# Nanobody variants against the LexA repressor

The target is the LexA repressor from Bacillota.

Target sequence: MADNKSKQIFADNLRYYMNKNGKNGTNIIDDLNIKNSTFYNWLSAETYPRIDKIELLADYFGITKADLVEDKTETNKKSTGKEPVDLDKALSEEGMAMFDGQPLSEEYKRALLAMLNTMKDNGK

Starting nanobody, numbered sequentially like the target: EVQLVESGGGVVQPGGSLRLSCAASGFTSRIYMVYWYRQAAGIERELIASITSSGSALYVDSVKGRFTISRDNSENTMYLQMNSLRAEDTGLYYCAADIYDSETDYYTQYWGQGTLVTVSS

Backbone model:
Amino acid sequence: MADNKSKQIFADNLRYYMNKNGKNGTNIIDDLNIKNSTFYNWLSAETYPRIDKIELLADYFGITKADLVEDKTETNKKSTGKEPVDLDKALSEEGMAMFDGQPLSEEYKRALLAMLNTMKDNGK
Amino acid sequence: EVQLVESGGGVVQPGGSLRLSCAASGFTSRIYMVYWYRQAAGIERELIASITSSGSALYVDSVKGRFTISRDNSENTMYLQMNSLRAEDTGLYYCAADIYDSETDYYTQYWGQGTLVTVSS
């Protein structure tokens, strides 16, 4: 069901968080009671985990499901997606922007836009 | 009887380069992940680079931009190109590989013996 790109994104993220948390495959397999070959098929991007396994891994690393399944988009210049956040849109009335895990109010979005416009004029 | 044998270690001046090799034998069919670890005196062994069978490489920050992991699947040989070496890179360098056994449906990690890299001024 998942395409090859999604499998690769998950595998790359999984490797990243394993390294960041100092965990090897044996640690995770034993701690979470995951079958050895199932875990390594995720790492090799041959299979994609079901949502309950994604939740299990996210809880294990202390992160969100999005951290495991979304493309980090660290390819800078040849980026074809909308990798930069357009703050004009994110802070607009229709935009969704969050700070400290909470959505910004319309007043805060408006204030931030005013600050950015002031900085643009001064910084040229 | 899978074996990993490192080579290419030695003594080099700061700023110099070395290319480590890791040859796998025992003729297993699939090496999935390859890793390079290093261990300096008095420090725990640390992972520094890894590469998947598809060629996706990952590095720790301390070596990023200076070291390059690669693999030659046709020769079952894995490499670590180390550039811009510093004294703190001195240590014993190990390769490791995750290898699949179809009889047991199980991945086992194998380790080489290590090759010593000394960066001295």
């Amino acid at each position: 069901m998942a395409d090859n790109k999604s499998k690769q994104i998950f595998a790359d993220n999984l490797r990243y968080y394993m390294n960041k948390n100092g965990k090897n495959g044996t640690n995770i397999i034993d701690d979470l009671n995951i079958k050895n070959s199932t875990f390594y098929n995720w790492l090799s991007a041959e299979t994609y985990p079901r949502i309950d396994k994604i939740e299990l891994l996210a809880d294990y690393f202390g992160i969100t499901k999005a951290d495991l399944v979304e493309d980090k988009t660290e390819t800078n210049k040849k980026s074809t997606g909308k990798e930069p956040v357009d703050l004009d849109k994110a802070l607009s009335e229709e935009g969704m922007a969050m700070f400290d895990g909470q959505p910004l109010s319309e007043e805060y979005k408006r204030a931030l836009l005013a600050m950015l416009n002031t900085m643009k004029d001064n910084g040229k | 009887e899978v074996q990993l044998v490192e080579s290419g270690g030695g003594v080099v001046q700061p700023g110099g380069s070395l290319r480590l090799s890791c040859a796998a034998s025992g003729f297993t069919s699939r090496i999935y992940m390859v890793y390079w670890y290093r261990q300096a005196a008095g420090i725990e062994r640390e992972l520094i680079a890894s590469i998947t069978s598809s060629g996706s490489a990952l590095y720790v920050d301390s070596v990023k931009g200076r070291f390059t992991i690669s693999r030659d699947n046709s020769e079952n040989t894995m490499y670590l190109q180390m550039n811009s070496l510093r004294a703190e890179d001195t240590g014993l360098y190990y390769c490791a590989a995750d290898i699949y056994d179809s009889e047991t449906d199980y991945y086992t990690q194998y380790w080489g013996q290590g090759t010593l890299v000394t960066v001295s001024s």

Every structure and change in binding described here is a prediction, not a measurement.

## Candidate 1: Tyr32→Phe/Tyr107→His

In the starting binder, CDR1 Tyr32 rests against target Ser44, while CDR3 Tyr107 lies on target Tyr40 and hydrogen-bonds through its backbone to target Asn36. Carrying both edits, the binder is predicted to bind better than the start, and it becomes the parent sequence.

The pose shifts. His107 keeps the old contacts, and Phe32 now touches target Tyr40 and Leu43 as well as Ser44. A ring without a hydroxyl may suit this partly nonpolar patch, though either edit could be responsible.

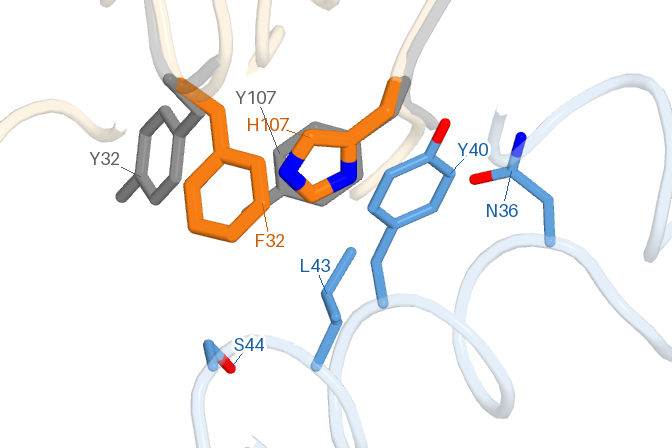
Tyr32→Phe/Tyr107→His with the old binder laid onto the new pose, showing old side chains in gray, new ones in orange and target Asn36, Tyr40, Leu43 and Ser44 in blue. Dashes in these pictures mark polar contacts in a single prediction; a bond that most other predictions lack is treated as absent in the text.

## Candidate 2: Tyr59→Met/Tyr106→Trp

The backbone of CDR2 Tyr59 hydrogen-bonds to target Asn19, and CDR3 Tyr106 leans on target Asn36. For this variant, we'd expect binding to be weaker than the parent sequence's.

Both contacts survive and binder Leu58 reaches target Tyr16, but binder Ser50 loses its hydrogen bond to target Arg15. That loss may be the cost, and it can't be pinned on either edit.

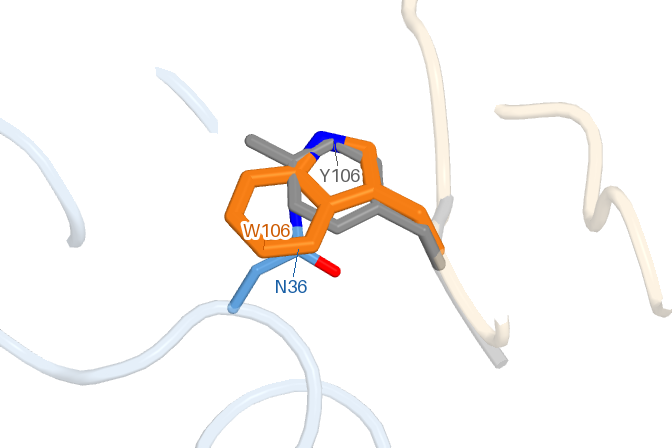
Tyr106→Trp beside target Asn36.

## Candidate 3: Ser50→Lys

Ser50 in CDR2 hydrogen-bonds to target Arg15. With the parent sequence as the baseline, Ser50→Lys sharply lowers predicted affinity.

The variant can't be placed reliably on the target, so its contacts are unknown. A long, positive side chain would plausibly crowd and repel the arginine.

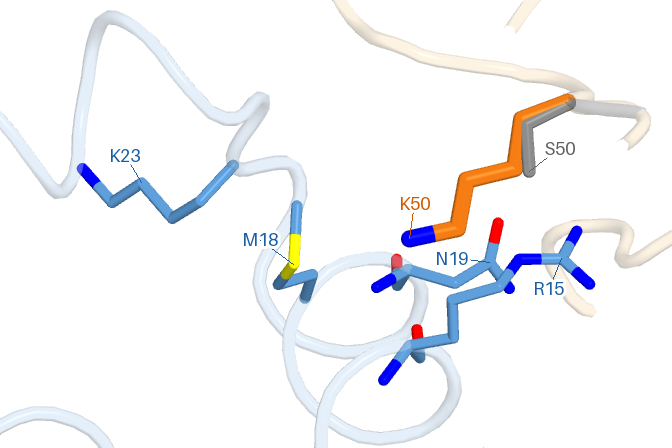
Ser50→Lys laid onto the parent's pose, with target Arg15, Met18, Asn19 and Lys23.

## Candidate 4: Leu58→His

CDR2 Leu58 sits against Arg15 and Asn19 on a target helix. Of the two, the parent sequence and the Leu58→His variant, the better predicted binder is the parent.

His58 keeps both contacts and adds target Tyr16, and binder Tyr35 gains a hydrogen bond to the target's Gly25 backbone. However, binder Ser50 switches its bond from target Arg15 to Asn19, suggesting that the polar ring unsettles the fit around the arginine.

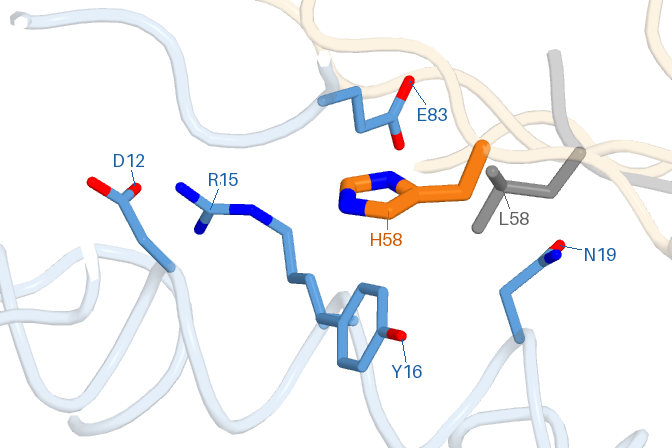
Leu58→His among target Asp12, Arg15, Tyr16, Asn19 and Glu83.

## Candidate 5: Leu58→Tyr

Here a larger ring replaces the leucine lying on target Arg15 and Asn19. If you make Leu58→Tyr in this binder, predicted binding falls far below the parent's.

Tyr58 touches target Arg15 and Asp12 and hydrogen-bonds to the latter. Meanwhile, binder Ser50 and Ser56 lose their hydrogen bonds to target Arg15, which probably outweighs the new bond.

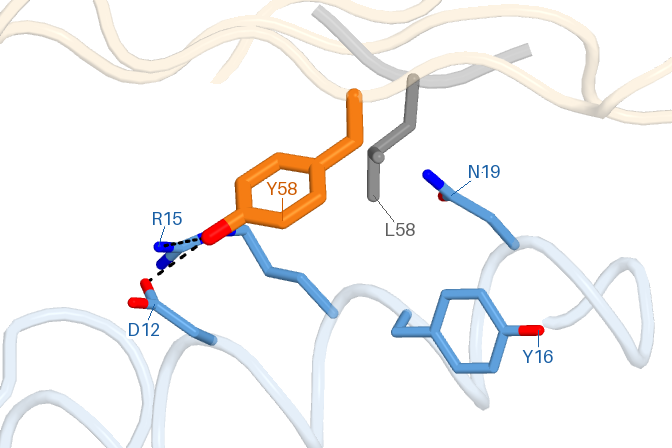
Leu58→Tyr with target Asp12, Arg15, Tyr16 and Asn19.

## Candidate 6: Ala57→Tyr

Ala57 in CDR2 only grazes target Arg15. Carrying Ala57→Tyr, the binder is modelled to bind much worse than the parent sequence.

Tyr57 finds no lasting partner, and the pose moves. Binder Leu47 now touches target Asn19, but the backbone hydrogen bonds from binder Ser56 and Tyr59 to target Arg15 and Asn19 disappear. The added bulk seems to displace its neighbours.

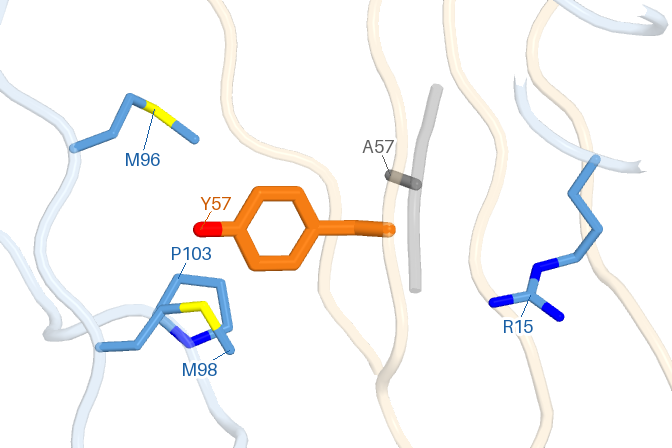
Ala57→Tyr with target Arg15, Met96, Met98 and Pro103.

## Candidate 7: Tyr35→Asn/Tyr106→Thr

CDR1 Tyr35 rests on Asn24 in a target loop, and binder Tyr106 on target Asn36. For this variant, we'd expect far weaker binding than the parent's.

Thr106 keeps its contact, but Asn35 makes no consistent one. In the binder, Tyr37 loses its hydrogen bond to target Asn24, Leu47 trades target Gly22 for Asn19, and Leu58 leaves target Asn19. Shortening residue 35 may undermine this area, although Thr106 could contribute.

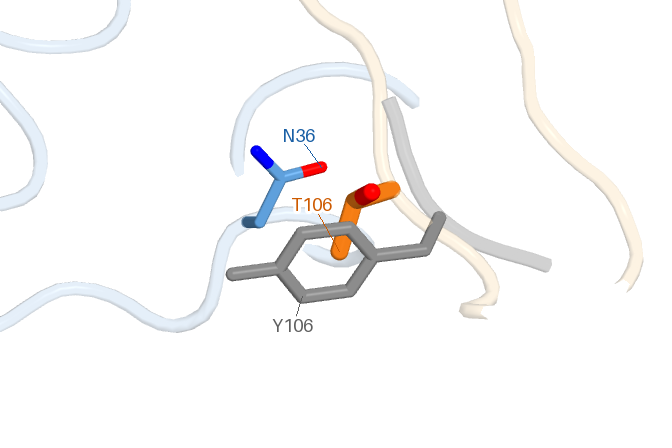
Tyr106→Thr next to target Asn36.

## Candidate 8: Tyr106→Asp

This time Tyr106, the CDR3 residue against target Asn36, changes alone. Relative to the parent sequence, Tyr106→Asp lowers computed affinity.

Asp106 still touches target Asn36, so the contacts don't explain the drop. Perhaps a small, charged group covers that surface less well than tyrosine.

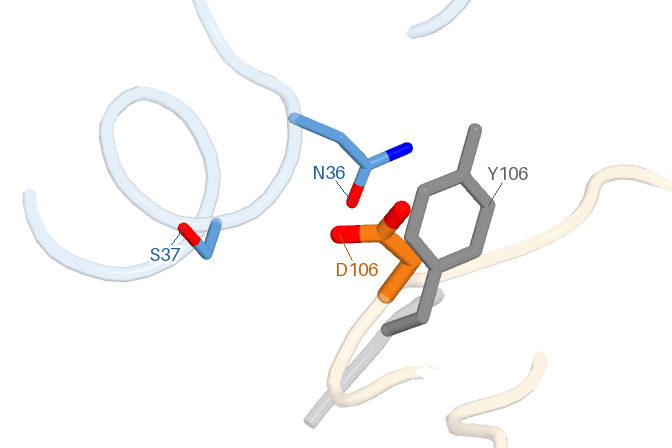
Tyr106→Asp beside target Asn36 and Ser37.

## Candidate 9: Tyr35→Thr/Ala57→Glu

Binder Tyr35 contacts target Asn24, while binder Ala57 just brushes target Arg15. Between the parent sequence and this variant, the better binder is expected to be the parent.

Glu57 forms no salt bridge despite the nearby arginine, and Thr35 has no stable contact. Binder Tyr37 again loses its bond to target Asn24, binder Leu47 moves from target Gly22 to Asn19, and binder Met33 leaves target Arg15. The resemblance to candidate 7 implicates the missing ring at 35 without isolating it.

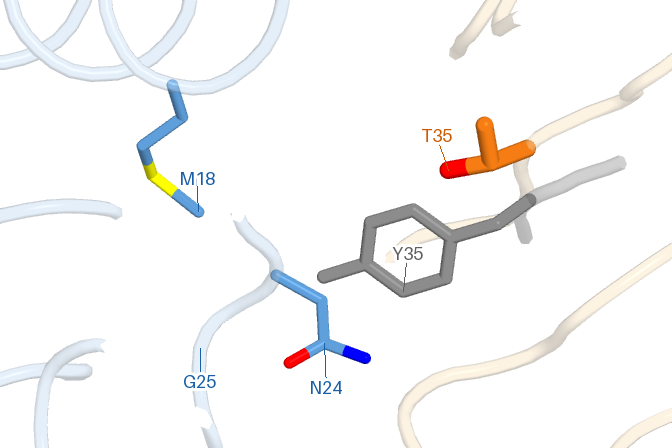
Tyr35→Thr with target Met18, Asn24 and Gly25.

## Candidate 10: Ser50→Gly/Tyr59→Glu

In CDR2, Ser50 hydrogen-bonds to target Arg15, and the Tyr59 backbone to target Asn19. If you make both edits in the parent sequence, modelled binding drops steeply.

Gly50 only skims target Asn19 and Glu59 holds no steady contact, though binder Leu58 picks up target Tyr16. Losing both hydrogen bonds is the likely cause, with each edit's share unknown.

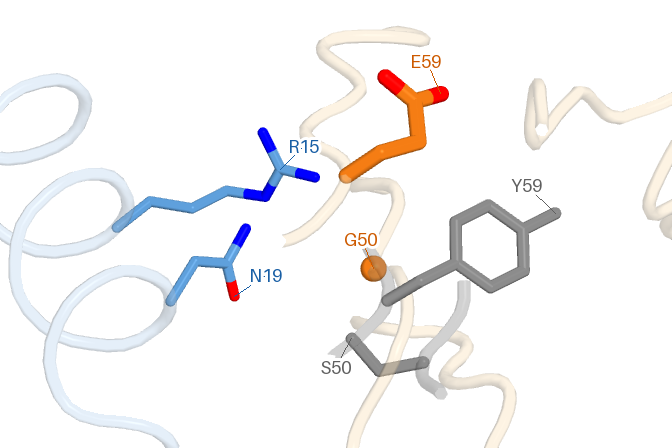
Ser50→Gly/Tyr59→Glu near target Arg15 and Asn19.

## Candidate 11: Leu58→Gln

A flexible, polar side chain replaces the leucine against target Arg15 and Asn19. Carrying Leu58→Gln, the binder is predicted to bind far worse than the parent sequence.

Gln58 keeps those contacts, touches target Tyr16 and hydrogen-bonds to its backbone. Yet target Arg15 loses its bonds to binder Ser50 and the Ser56 backbone, apparently a poor trade.

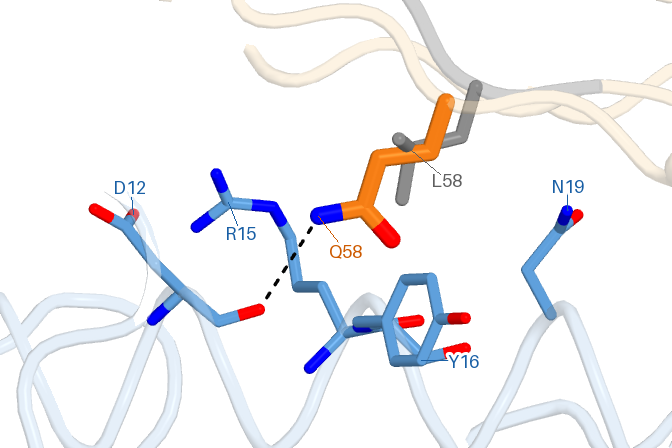
Leu58→Gln among target Asp12, Arg15, Tyr16 and Asn19.

## Candidate 12: Leu58→Phe

This edit keeps the side chain facing target Arg15 and Asn19 nonpolar but makes it aromatic. For the Leu58→Phe variant, we'd expect much weaker binding than the parent's.

Phe58 contacts target Arg15 and Tyr16. Like histidine, tyrosine and glutamine, it costs binder Ser50 its bond to the arginine. Like the last two, which also fare especially badly, it breaks the binder's Ser56 backbone bond. Leucine's shape therefore seems to matter beyond its hydrophobicity.

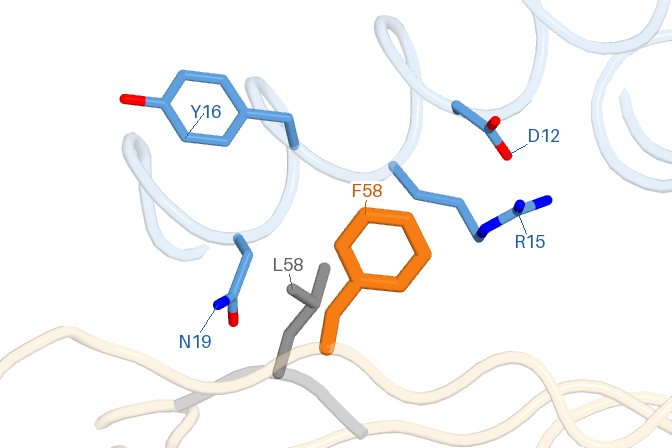
Leu58→Phe with target Asp12, Arg15, Tyr16 and Asn19.

## Candidate 13: His107→Val

CDR3 His107 lies on target Tyr40, with its backbone bonded to target Asn36. With the parent sequence as the baseline, His107→Val lowers predicted affinity.

Val107 keeps both interactions, and binder Tyr35 gains a bond to the target's Gly25 backbone. However, binder Phe32 leaves target Leu43 and Ser44, and binder Ser50 loses its bond to target Arg15. Histidine may seat the binder better than the short, branched valine.

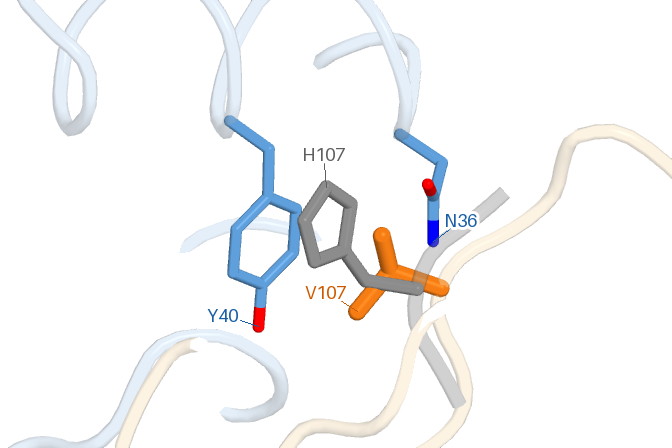
His107→Val beside target Asn36 and Tyr40.

## Candidate 14: Asp98→Glu

Asp98 in CDR3 touches target Tyr40 and hydrogen-bonds to it. Of the parent sequence and the Asp98→Glu variant, the better predicted binder is the variant, which becomes the new parent.

Glu98 retains those interactions and also bonds to the target's Gly25 backbone, as does binder Tyr35. Binder Gln109 gains contact with target Thr26, while binder Met33 leaves target Arg15. The extra methylene probably lets the same charge span the target's helix and loop.

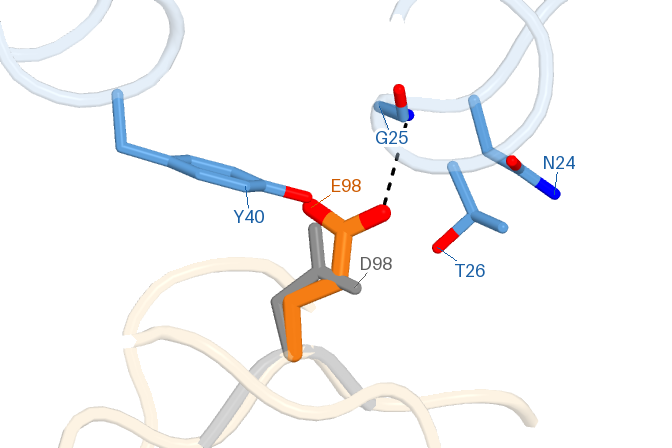
Asp98→Glu with target Asn24, Gly25, Thr26 and Tyr40.

## Candidate 15: Tyr35→Asp/Tyr106→Ile

Binder Tyr35 now rests on target Asn24 and bonds to the adjacent Gly25 backbone, while binder Tyr106 still meets target Asn36. If you make these edits in the new parent sequence, computed binding goes down sharply.

Both replacements hardly reach their partners. Binder Glu98 loses its bond to target Gly25, and binder Gln109 and Met33 lose target Thr26 and Leu43, respectively. Asp35 may be too short and may repel Glu98, but Ile106 could share the blame.

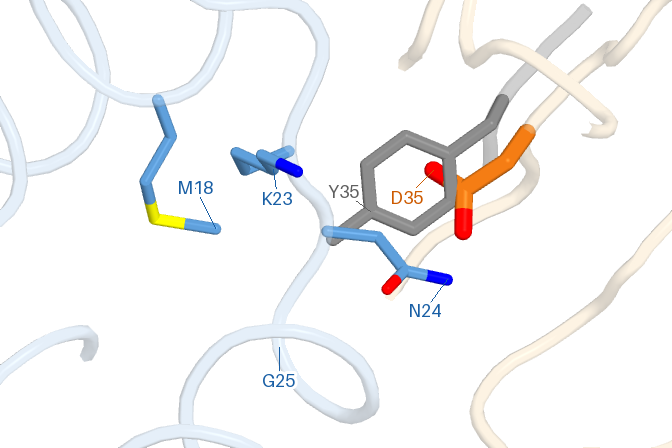
Tyr35→Asp with target Met18, Lys23, Asn24 and Gly25.

## Candidate 16: Thr52→Asp

CDR2 Thr52 is a neutral residue resting against target Arg15. Carrying Thr52→Asp, the binder is predicted to bind better than the parent sequence, and the edit is kept.

Asp52 forms a salt bridge with the arginine, and binder Met33 regains contact with it. Binder Ser56 loses its side-chain bond there but keeps its backbone bond. Pairing the charges likely more than covers that loss.

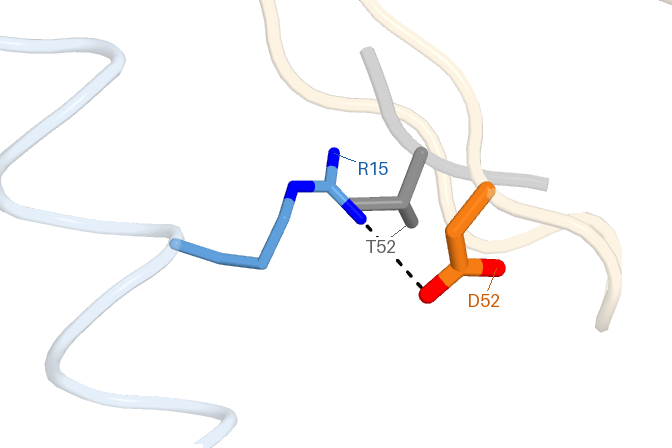
Thr52→Asp beside target Arg15.

## What this target wants from a binder

The best design of the series carries Tyr32→Phe/Thr52→Asp/Asp98→Glu/Tyr107→His and is predicted to bind far better than the start, with a confidently modelled interface.

Final sequence: EVQLVESGGGVVQPGGSLRLSCAASGFTSRIFMVYWYRQAAGIERELIASIDSSGSALYVDSVKGRFTISRDNSENTMYLQMNSLRAEDTGLYYCAAEIYDSETDYHTQYWGQGTLVTVSS

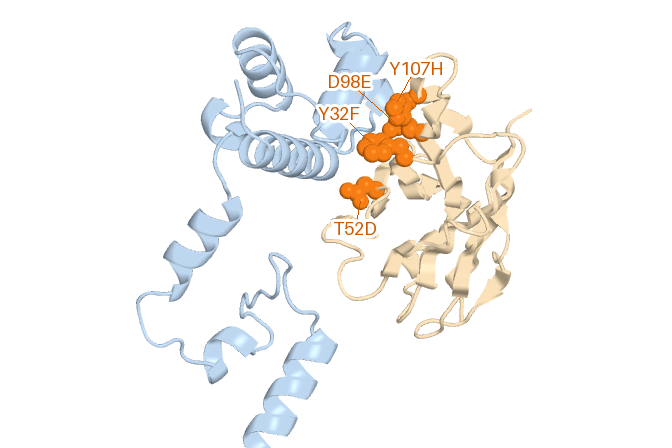
The final complex, with the target in pale blue, the binder in pale orange and side chains that differ from the start as orange spheres.

Around target Arg15 and Asn19, the predictions favor a closely fitted CDR2: a small hydrogen-bonding serine at 50, an acidic aspartate at 52, a compact alanine at 57 and leucine at 58. Binder residues 56 and 59 add backbone hydrogen bonds.

Along the target's Gly22 to Thr26 stretch, they favor a large, hydrogen-bonding tyrosine at binder position 35, alongside Tyr37, Leu47 and Gln109, and a glutamate at 98 long enough to reach both target Gly25 and Tyr40. Against the target's helical Asn36 to Ser44 surface, the preferred binder set is aromatic: Phe32, Tyr106 and His107, although Phe32 is never tested alone.

The predictions argue against lysine at 50, a bulky ring at 57 and aromatic or polar replacements at 58. Smaller residues at 35, 106 and 107 also fare poorly, with the evidence for 35 coming only from paired edits. Above all, extra contacts tend not to pay when they cost the binder its hold on target Arg15.